# Reading a minibinder's interface with a beetle Gag protein

The target was a Gag protein from Popillia japonica, possibly a single domain of it: MEFKPQIEQLQGLNNWSRWRRQVELLLQHQEVLDIVKGNKGPPEVPDVKEPDAVKSKYEHDYKIFNKGEALAQLILVSSMNDMNIDLTTATCKSASEIWNKLLSVYEQSSGQRVDLIG

The starting design was a minibinder of 73 residues: QAALSISEEDLEELIDFFLDLKSGGWSRYETRILFKFLVAFLKAMGVDKNSALYYKLKKLMKKAKKKEKKKKK

Computed backbone of the complex, before any changes:
Amino acid sequence: MEFKPQIEQLQGLNNWSRWRRQVELLLQHQEVLDIVKGNKGPPEVPDVKEPDAVKSKYEHDYKIFNKGEALAQLILVSSMNDMNIDLTTATCKSASEIWNKLLSVYEQSSGQRVDLIG
Amino acid sequence: QAALSISEEDLEELIDFFLDLKSGGWSRYETRILFKFLVAFLKAMGVDKNSALYYKLKKLMKKAKKKEKKKKK
């Protein structure tokens, strides 16, 4: 197979930065990093009054988005240990939600919060 | 692009790729979760649950479970 990165399973804070870098490279290679970062979402649902051609394009675009979303979720979940799978899949329904949950847990823990905005 | 049409061989290679990501082997729980997400992925790709590819996925997941059990011994 043309791409086979060595990705250790996310264990926790001790390997978060290395895991994040490796996973982001894989997500970028698979062209789903923008979905994971929340920069690309599903296409907007057309108004019921729109012509059939507009509705057909929406269905095509939605299928393409769904393929990327499913691949992104698969990559994220397959690279995590049981604890992190439980942490994210209990409340998250999308790849970007999973990613943001991990950032909340591990980027906040890896850095001290020093700003309180009054 | 028409490259969104993925062959059965390509999907088998992708499944093997994800199985190899867990270099320490797969627990029963991890295998169930991966299978759930692999099934969702095949569904998004338009693969029918009654297709030969879905059947091959189940066989590959069984092989992964056997590999895990041997490793534990």
């Amino acid at each position: 197979m043309e791409f086979k990165p060595q990705i250790e399973q996310l264990q926790g804070l001790n390997n978060w930065s290395r895991w994040r870098r490796q996973v982001e490279l894989l997500l970028q290679h698979q062209e789903v990093l923008d979905i994971v970062k929340g920069n690309k979402g599903p296409p907007e649902v057309p108004d019921v009054k729109e012509p059939d051609a507009v509705k057909s394009k929406y269905e095509h675009d939605y299928k393409i988005f769904n393929k990327g979303e499913a691949l992104a979720q698969l990559i994220l979940v397959s690279s995590m240990n049981d604890m992190n799978i439980d942490l994210t899949t209990a409340t998250c329904k999308s790849a970007s939600e999973i990613w943001n949950k991990l950032l909340s847990v591990y980027e906040q823990s890896s850095g001290q919060r020093v700003d309180l905005i009054g | 692009q028409a490259a969104l049409s993925i062959s059965e061989e390509d999907l088998e290679e992708l499944i093997d790729f994800f199985l190899d990501l867990k270099s320490g082997g797969w627990s029963r729980y991890e295998t169930r979760i991966l299978f759930k997400f692999l099934v969702a992925f095949l569904k998004a790709m338009g693969v029918d649950k009654n297709s030969a590819l879905y059947y091959k996925l189940k066989k590959l997941m069984k092989k992964a479970k056997k590999k895990e059990k041997k490793k534990k011994k």

The site centered on a target helix carrying a hydrophobic strip of Ala70, Leu71, Leu74, Ile75 and Val77. It extended to the target's N-terminal loop, around Phe3, Pro5 and Gln9, and to an acidic patch at Asp82 and Asp86. The binder met this surface mainly with its first two helices.

All structures and binding effects here were predicted by computation, and none was measured in an experiment. A script made each variant from the best design so far, called the reference.

## The first helix and its neighbors

When p.Lys22Pro was introduced, the predicted complex was weaker than with the starting design. The binder's Lys22 had lain against the target's Gln9 and Ser78, hydrogen bonding to Gln9 and the backbone of Met80. The variant could not be placed reliably. Proline cannot donate hydrogen bonds and tends to disrupt helices, and either property could explain the loss.

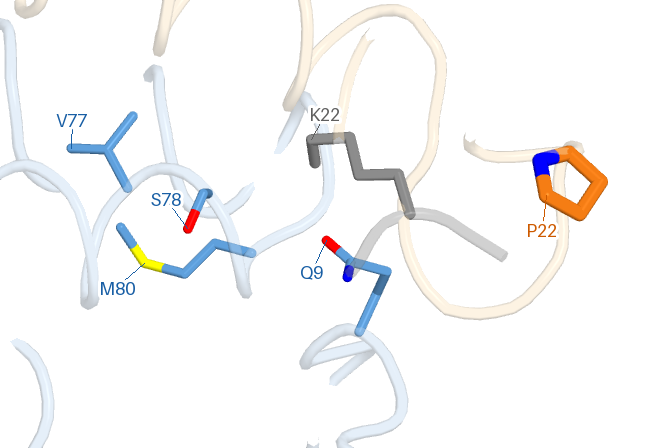
The p.Lys22Pro variant is laid onto the reference pose, with the old side chain gray, the new one orange, and target Gln9, Val77, Ser78 and Met80 blue. Throughout, dashed lines are the polar contacts of just the one model drawn; some don't hold up in repeat predictions, and the text doesn't count them.

For p.Glu13Leu, p.Phe18Asn and p.Phe37Leu together, the model expected binding to fall. The binder's Glu13 had only grazed target Met1, but Phe18 had covered target Leu71, Leu74 and Ile75, while Phe37, on the second helix, met target Gln73 and Val77. No convincing complex emerged. A small polar asparagine facing the hydrophobic strip was a plausible cause, though it was not tested separately.

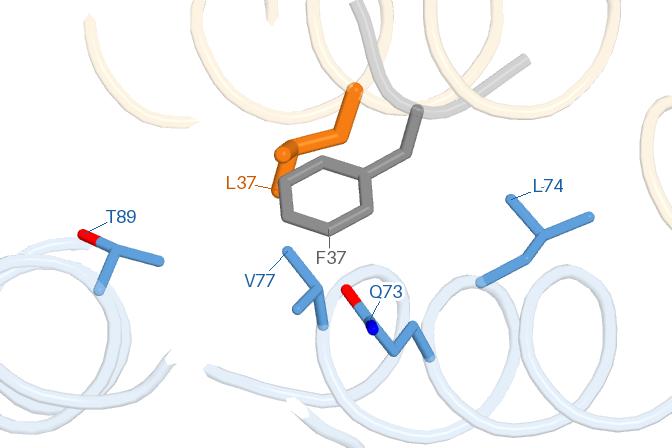
The p.Phe37Leu substitution is shown with target Gln73, Leu74, Val77 and Thr89.

With p.Glu13Arg, the binder was expected to bind more tightly, and this variant became the reference. Glutamate had brushed the target's Met1, whereas arginine found no lasting partner, so the contacts did not explain the gain. Reversing a charge on the binder's acidic first helix might have eased repulsion within the helix itself.

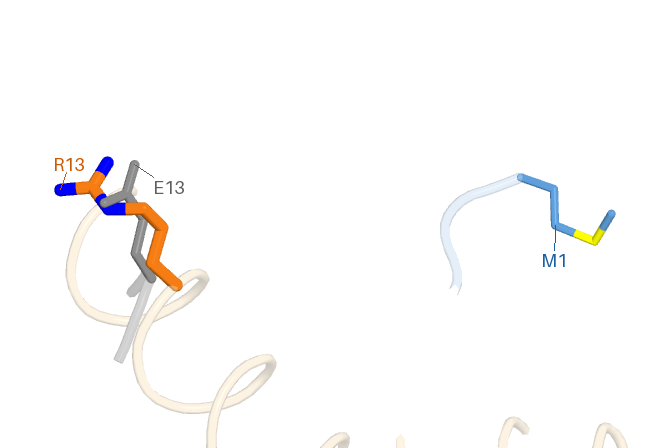
The p.Glu13Arg substitution is shown with target Met1.

Taken alone, p.Phe18Tyr was predicted to bind far less tightly than the new reference. There, the binder's Phe18 had rested on target Leu74, Ile75 and Ser78; with tyrosine, the binding arrangement was uncertain. Tyrosine adds only a hydroxyl, but burying that group without a hydrogen bond partner is costly, which may have mattered on this largely nonpolar surface.

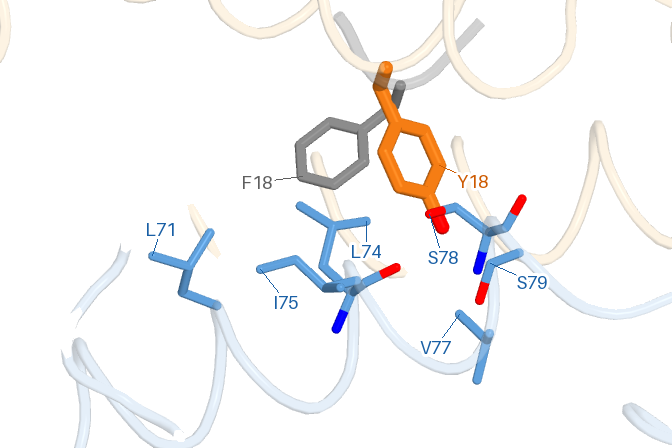
The p.Phe18Tyr variant is overlaid on the reference pose near target Leu71, Leu74, Ile75 and Ser78.

## Around the target's Phe3 and Leu71

When p.Ile6Phe, p.Leu14Met and p.Lys49Glu were introduced, the modelled complex was much tighter, and all three were carried forward. None of the old residues had held a steady contact. Now Phe6, in the binder's opening loop, reached target Leu71, and Met14, on the first helix, touched target Phe3 and Leu71. The binder's Glu49 remained unengaged in its loop.

Elsewhere, binder Leu21 gained contact with target Ser78, while binder Tyr29 lost its hydrogen bond to target Asp86. Fuller coverage of the hydrophobic surface probably helped, but no single substitution could be credited.

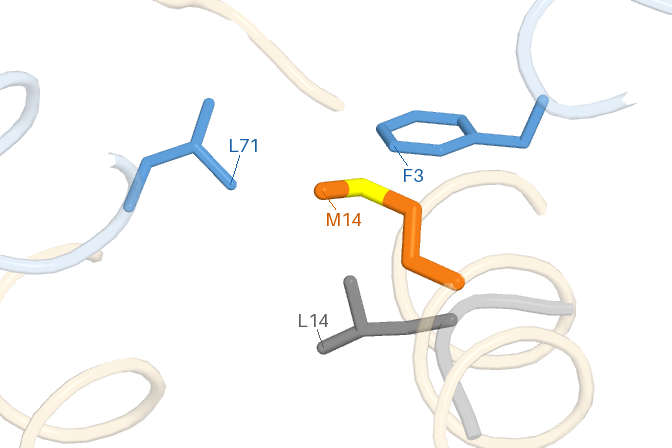
The p.Leu14Met substitution appears beside target Phe3 and Leu71.

For p.Ala3Lys, p.Met14Val, p.Trp26Tyr and p.Met45Tyr, the model expected binding to fall sharply. Binder residue 3 traded contact with target Ile64 for a faint touch on Gln30, and Val14 lost methionine's hold on target Phe3 and Leu71. Tyr26 stayed marginal, and Tyr45 still met target Lys67.

The binder also lost the contacts of Leu4 with target Lys67 and Phe17 with target Leu26, although Tyr29 regained its hydrogen bond. Valine, short and poorly suited to helices, may have contributed to the decline.

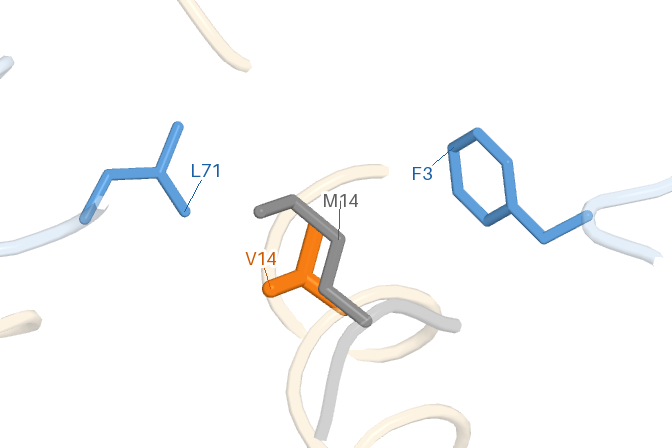
The p.Met14Val substitution appears beside target Phe3 and Leu71.

## The second helix along the hydrophobic strip

With p.Gln1Glu, p.Ala2Asn, p.Phe37Leu and p.Leu38Phe, the binder was expected to bind less tightly. Its tip lost contact with target Lys40 and a light touch on Glu31. Leu37 kept target Gln73 and Val77 and added Leu74, which Phe38 also met, as leucine had. Binder Leu34 gained target Val77, but Phe17 and Tyr29 let go of target Leu26 and Ile85, respectively. Moving the ring one position along may have shifted how the helices sat.

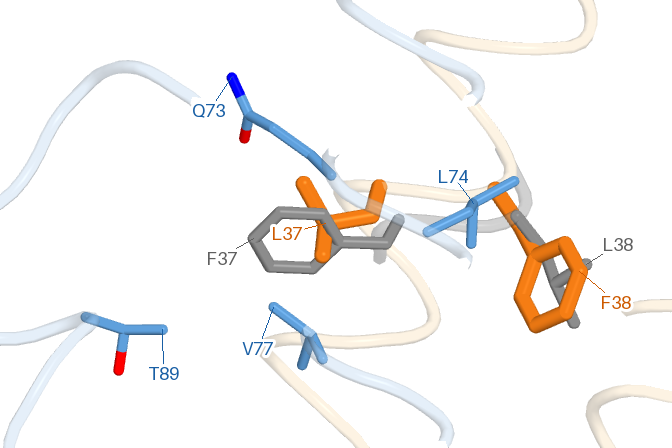
The p.Phe37Leu and p.Leu38Phe substitutions are drawn with target Gln73, Leu74, Val77 and Thr89.

Taken together, p.Phe6Tyr, p.Met14Leu and p.Phe41Ser gave much weaker predicted binding than the reference. All three original residues had touched target Leu71, with Met14 also reaching target Phe3 and Phe41 covering target Ala70 and Leu74. The variant had no dependable placement. Replacing a broad ring with a tiny polar serine probably hurt, although the other substitutions altered the same patch.

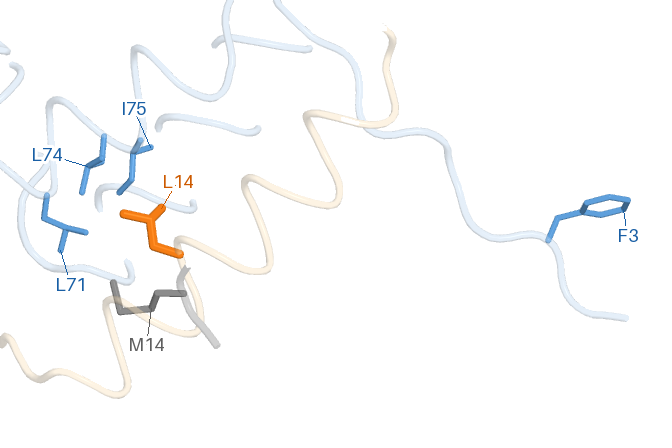
The p.Met14Leu substitution is drawn with target Phe3, Leu71, Leu74 and Ile75.

When p.Leu38Phe, p.Phe41Val and p.Ala44Glu were introduced, the computed complex was far weaker. The binder's Leu38 and Phe41 had shared target Leu74, and Ala44 had skimmed target Asn66, Lys67 and Ala70. The new contacts could not be read with confidence. Valine may have left a gap where the ring had been, while glutamate brought bulk and charge to the edge of the strip.

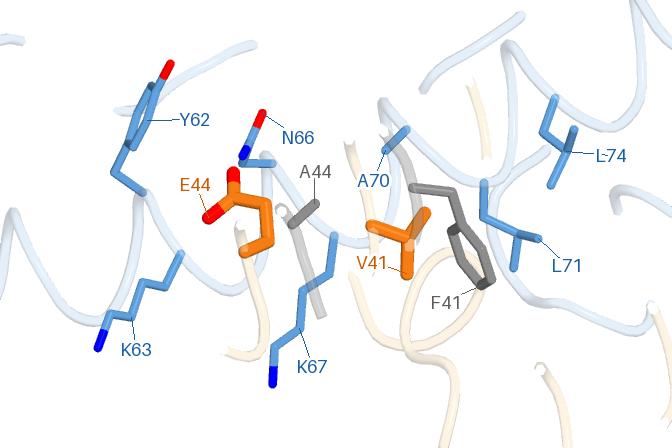
The p.Phe41Val and p.Ala44Glu substitutions are overlaid on the reference pose near target Asn66, Lys67, Ala70, Leu71 and Leu74.

## The polar borders and the strip between them

For p.Phe17Met, p.Lys22Arg, p.Tyr29Trp and p.Phe37Leu, the model expected a steep fall in binding. In that order, the old side chains had met the target at Leu26; at Gln9; at Asp82, Ile85 and Asp86; and at Gln73 and Val77. No trustworthy arrangement was found. Each substitution kept the broad chemical class but changed the shape, suggesting that similar chemistry was not enough across so much of the interface.

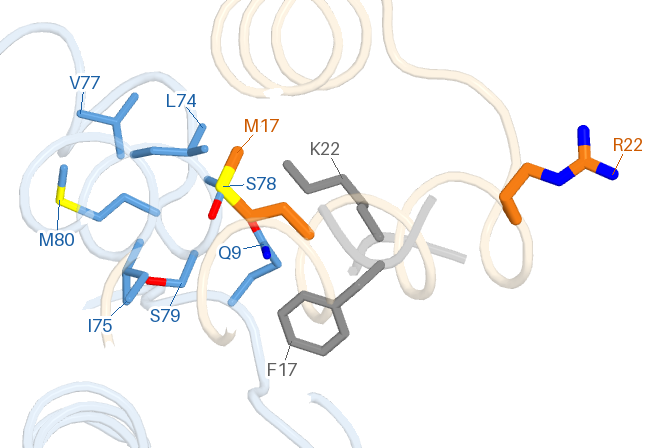
The p.Lys22Arg and p.Phe17Met substitutions are laid onto the reference pose with target Gln9, Leu74, Ser78 and Met80.

With p.Met14Ile, p.Tyr29Thr and p.Met45Trp, the binder was expected to hold on less tightly. Ile14 kept target Phe3 but lost Leu71, and Thr29 scarcely reached target Asp82, Ile85 and Asp86, which tyrosine had covered. Trp45 stayed on target Lys67 and added a hydrogen bond to its backbone.

Binder Ser27 gained a hydrogen bond to target Asp82, while binder Glu30 lost one to that residue's backbone and Phe17 left target Leu26. The new bonds apparently did not make up for the thinner packing.

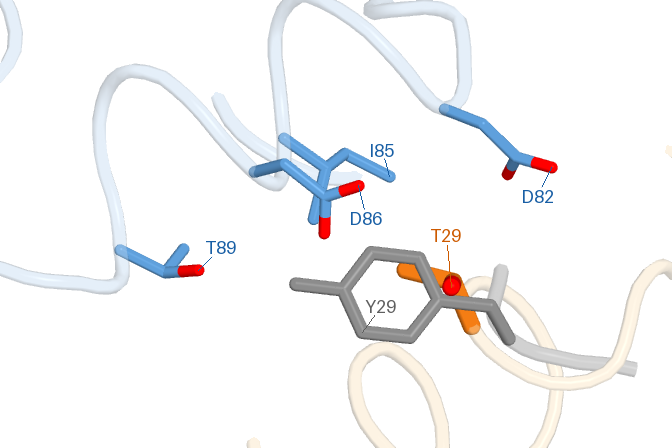
The p.Tyr29Thr substitution is shown with target Asp82, Ile85, Asp86 and Thr89.

As a set, p.Ala2Ser, p.Leu21Gly, p.Phe37Ala and p.Met45Gln were predicted to leave binding far below the reference. Ala2 had hardly touched target Glu31, but Leu21 had leaned on target Ser78, Phe37 on target Gln73 and Val77, and Met45 on target Lys67. The variant's position was unresolved. It had shed much hydrophobic surface, and glycine may also have loosened the first helix.

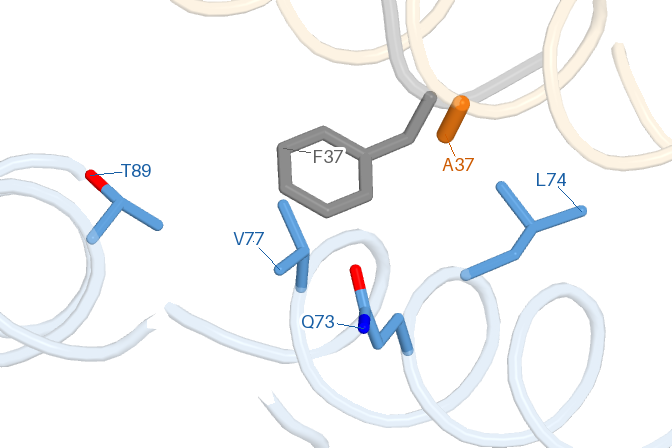
The p.Phe37Ala substitution is overlaid on the reference pose near target Gln73, Leu74, Val77 and Thr89.

When p.Gln1Asn, p.Lys22Gln and p.Phe37Leu were introduced, the predicted complex was much weaker. Binder residue 1 left target Lys40 and only brushed Ile64. Gln22 lost lysine's contact with target Gln9, perhaps for lack of reach, while Leu37 retained target Gln73 and Val77.

The acidic end also rearranged. Target Ile85 lost binder Tyr29 and Ile33 but gained Trp26, and Ile33 moved to target Thr89. Binder Glu30 lost its hydrogen bond to the backbone of target Asp82 and approached Asp86, a potentially repulsive pairing.

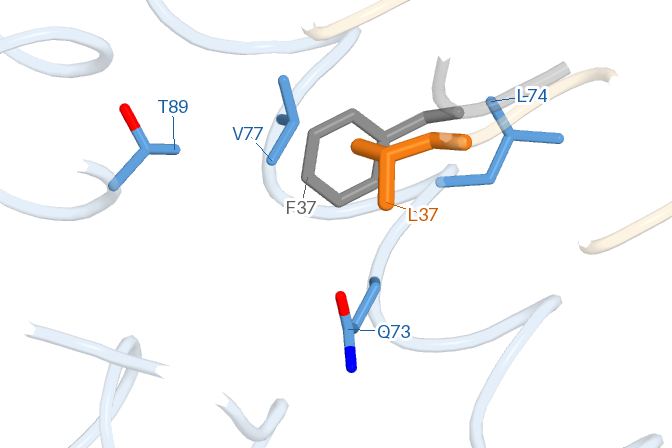
The p.Phe37Leu substitution appears with target Gln73, Leu74, Val77 and Thr89.

For p.Ala3Val, p.Lys22Arg, p.Phe37Tyr and p.Phe41His, the model expected binding to drop greatly. Ala3 had touched target Ile64 and Lys22 target Gln9, while the two phenylalanines lay along the target helix from Ala70 to Val77. The model could not settle on a complex. Both replacement rings carried polar groups, which may have suited the strip poorly, but neither was tried alone.

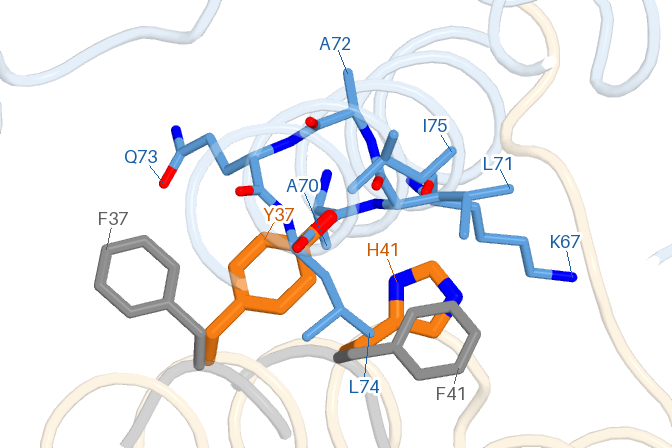
The p.Phe37Tyr and p.Phe41His substitutions are laid onto the reference pose with target Ala70, Leu71, Gln73 and Leu74.

## The target helix from Lys67 to Ser78

With p.Phe18Tyr alone, now in the reference carrying Phe6 and Met14, the binder was expected to bind less tightly. This time its contacts could be read: Tyr18 kept target Leu74 and Ser78 but exchanged Ile75 for Phe3, and binder Phe17 lost target Leu26. The hydroxyl made no hydrogen bond to the target, consistent with a burial cost in both backgrounds, though the predicted loss was smaller here.

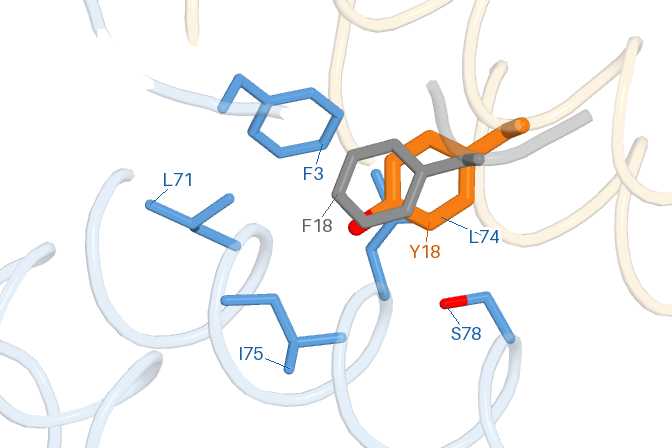
The p.Phe18Tyr substitution is drawn with target Phe3, Leu71, Leu74, Ile75 and Ser78.

Taken alone, the p.Met45Gln variant was predicted to bind far less tightly than the reference. Met45, on the binder's second helix, had rested against target Lys67, and the glutamine variant could not be positioned reliably. The two side chains are similar in length, which pointed to polarity. Lysine has a long hydrocarbon stem beneath its charge, and methionine probably suited that surface better than an amide.

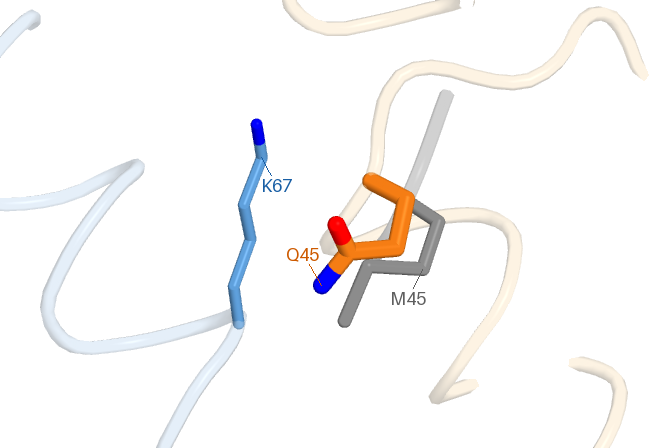
The p.Met45Gln variant is overlaid on the reference pose beside target Lys67.

## The target's N-terminal loop

When p.Ser5Asp, p.Phe17Tyr, p.Trp26Ser and p.Leu60Lys were introduced, the modelled complex was tighter, and all four entered the reference. Phe17 had touched target Leu26, whereas Tyr17 lay against target Phe3 and Pro5 and hydrogen bonded to the Pro5 backbone. Ser26 gave up tryptophan's faint touch on target Ser78. Binder positions 5 and 60, in the opening loop and third helix, had no steady contact before or after.

Binder Lys22 also regained target Ser78, and Tyr29 its hydrogen bond to target Asp86. Loops often leave backbone groups free to accept a hydroxyl's hydrogen bond, making Tyr17 an appealing explanation, though its effect was not isolated.

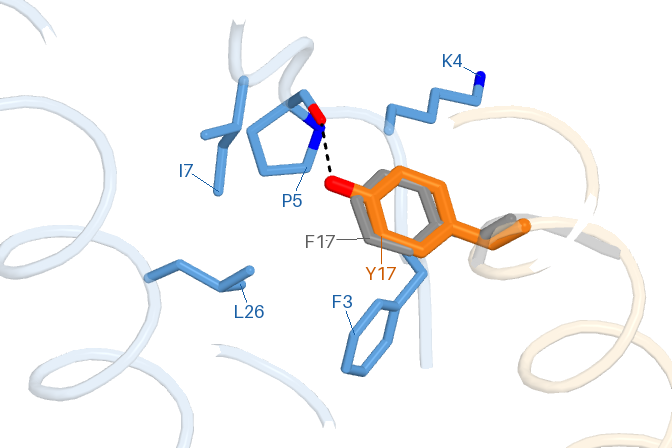
The p.Phe17Tyr substitution is shown with target Phe3, Lys4, Pro5, Ile7 and Leu26.

For p.Arg13Glu, p.Tyr17Trp, p.Leu38Phe and p.Leu53Ala, the model expected binding to fall steeply. Trp17 spread over target Phe3, Lys4, Pro5 and Leu26 but lacked the backbone hydrogen bond. Binder residue 13 still grazed target Met1, residue 38 still met target Leu74, and Tyr29 lost target Ile85. Position 53, on the binder's third helix, stayed out of the interface. The missing bond and the reversal of the earlier arginine gain may both have contributed.

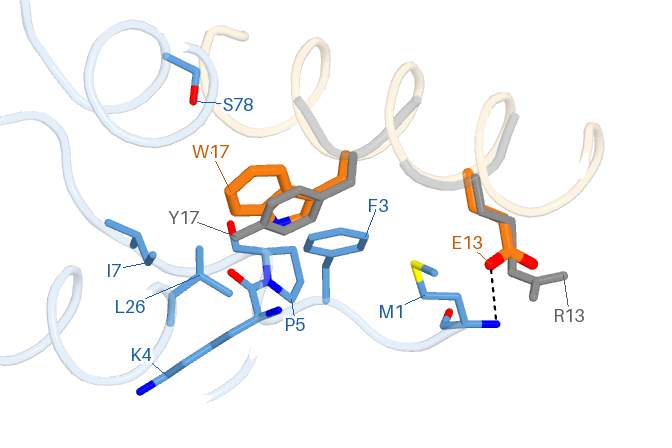
The p.Tyr17Trp and p.Arg13Glu substitutions appear with target Met1, Phe3, Lys4, Pro5 and Leu26.

## The whole interface

The best design carried p.Ser5Asp, p.Ile6Phe, p.Glu13Arg, p.Leu14Met, p.Phe17Tyr, p.Trp26Ser, p.Lys49Glu and p.Leu60Lys. It was predicted to bind far better than the start, with a confidently modelled interface.

Its sequence was: QAALDFSEEDLERMIDYFLDLKSGGSSRYETRILFKFLVAFLKAMGVDENSALYYKLKKKMKKAKKKEKKKKK

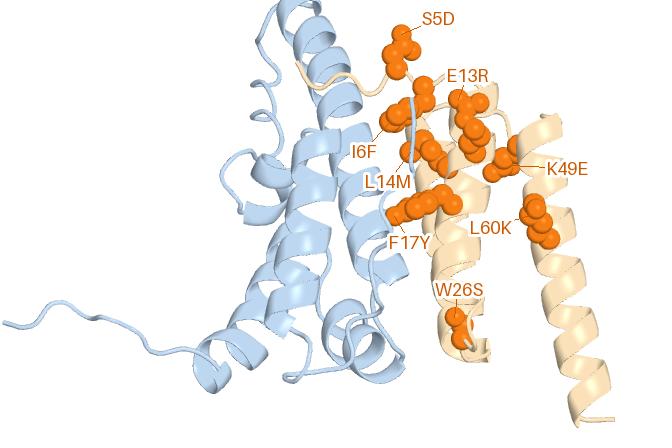
The final complex shows the target in pale blue, the binder in pale orange, and side chains that differ from the start as orange spheres.

The predictions favored a nonpolar binder face over the target's central helix: phenylalanines at 18, 37 and 41, leucines at 21, 34 and 38, and methionine at 45 against target Lys67. Phe6 and Met14 extended that face over target Leu71 and Phe3. Single substitutions supported Phe18 and Met45 directly, while the other preferences rested on combined changes or contacts alone.

At the borders, the favored side chains both packed and hydrogen bonded: Tyr17 with target Pro5, Lys22 with target Gln9 and Met80, and Tyr29 with target Asp86. Arginine was preferred to glutamate at binder position 13 despite having little contact.

The predictions argued against proline at binder position 22 and added polarity at 18 or 45. Less directly, they disfavored smaller or more polar residues at 37 and 41, branched ones at 14, and phenylalanine at 38. For this target, they favored keeping the center hydrophobic and placing polar groups at the edges, where partners were within reach.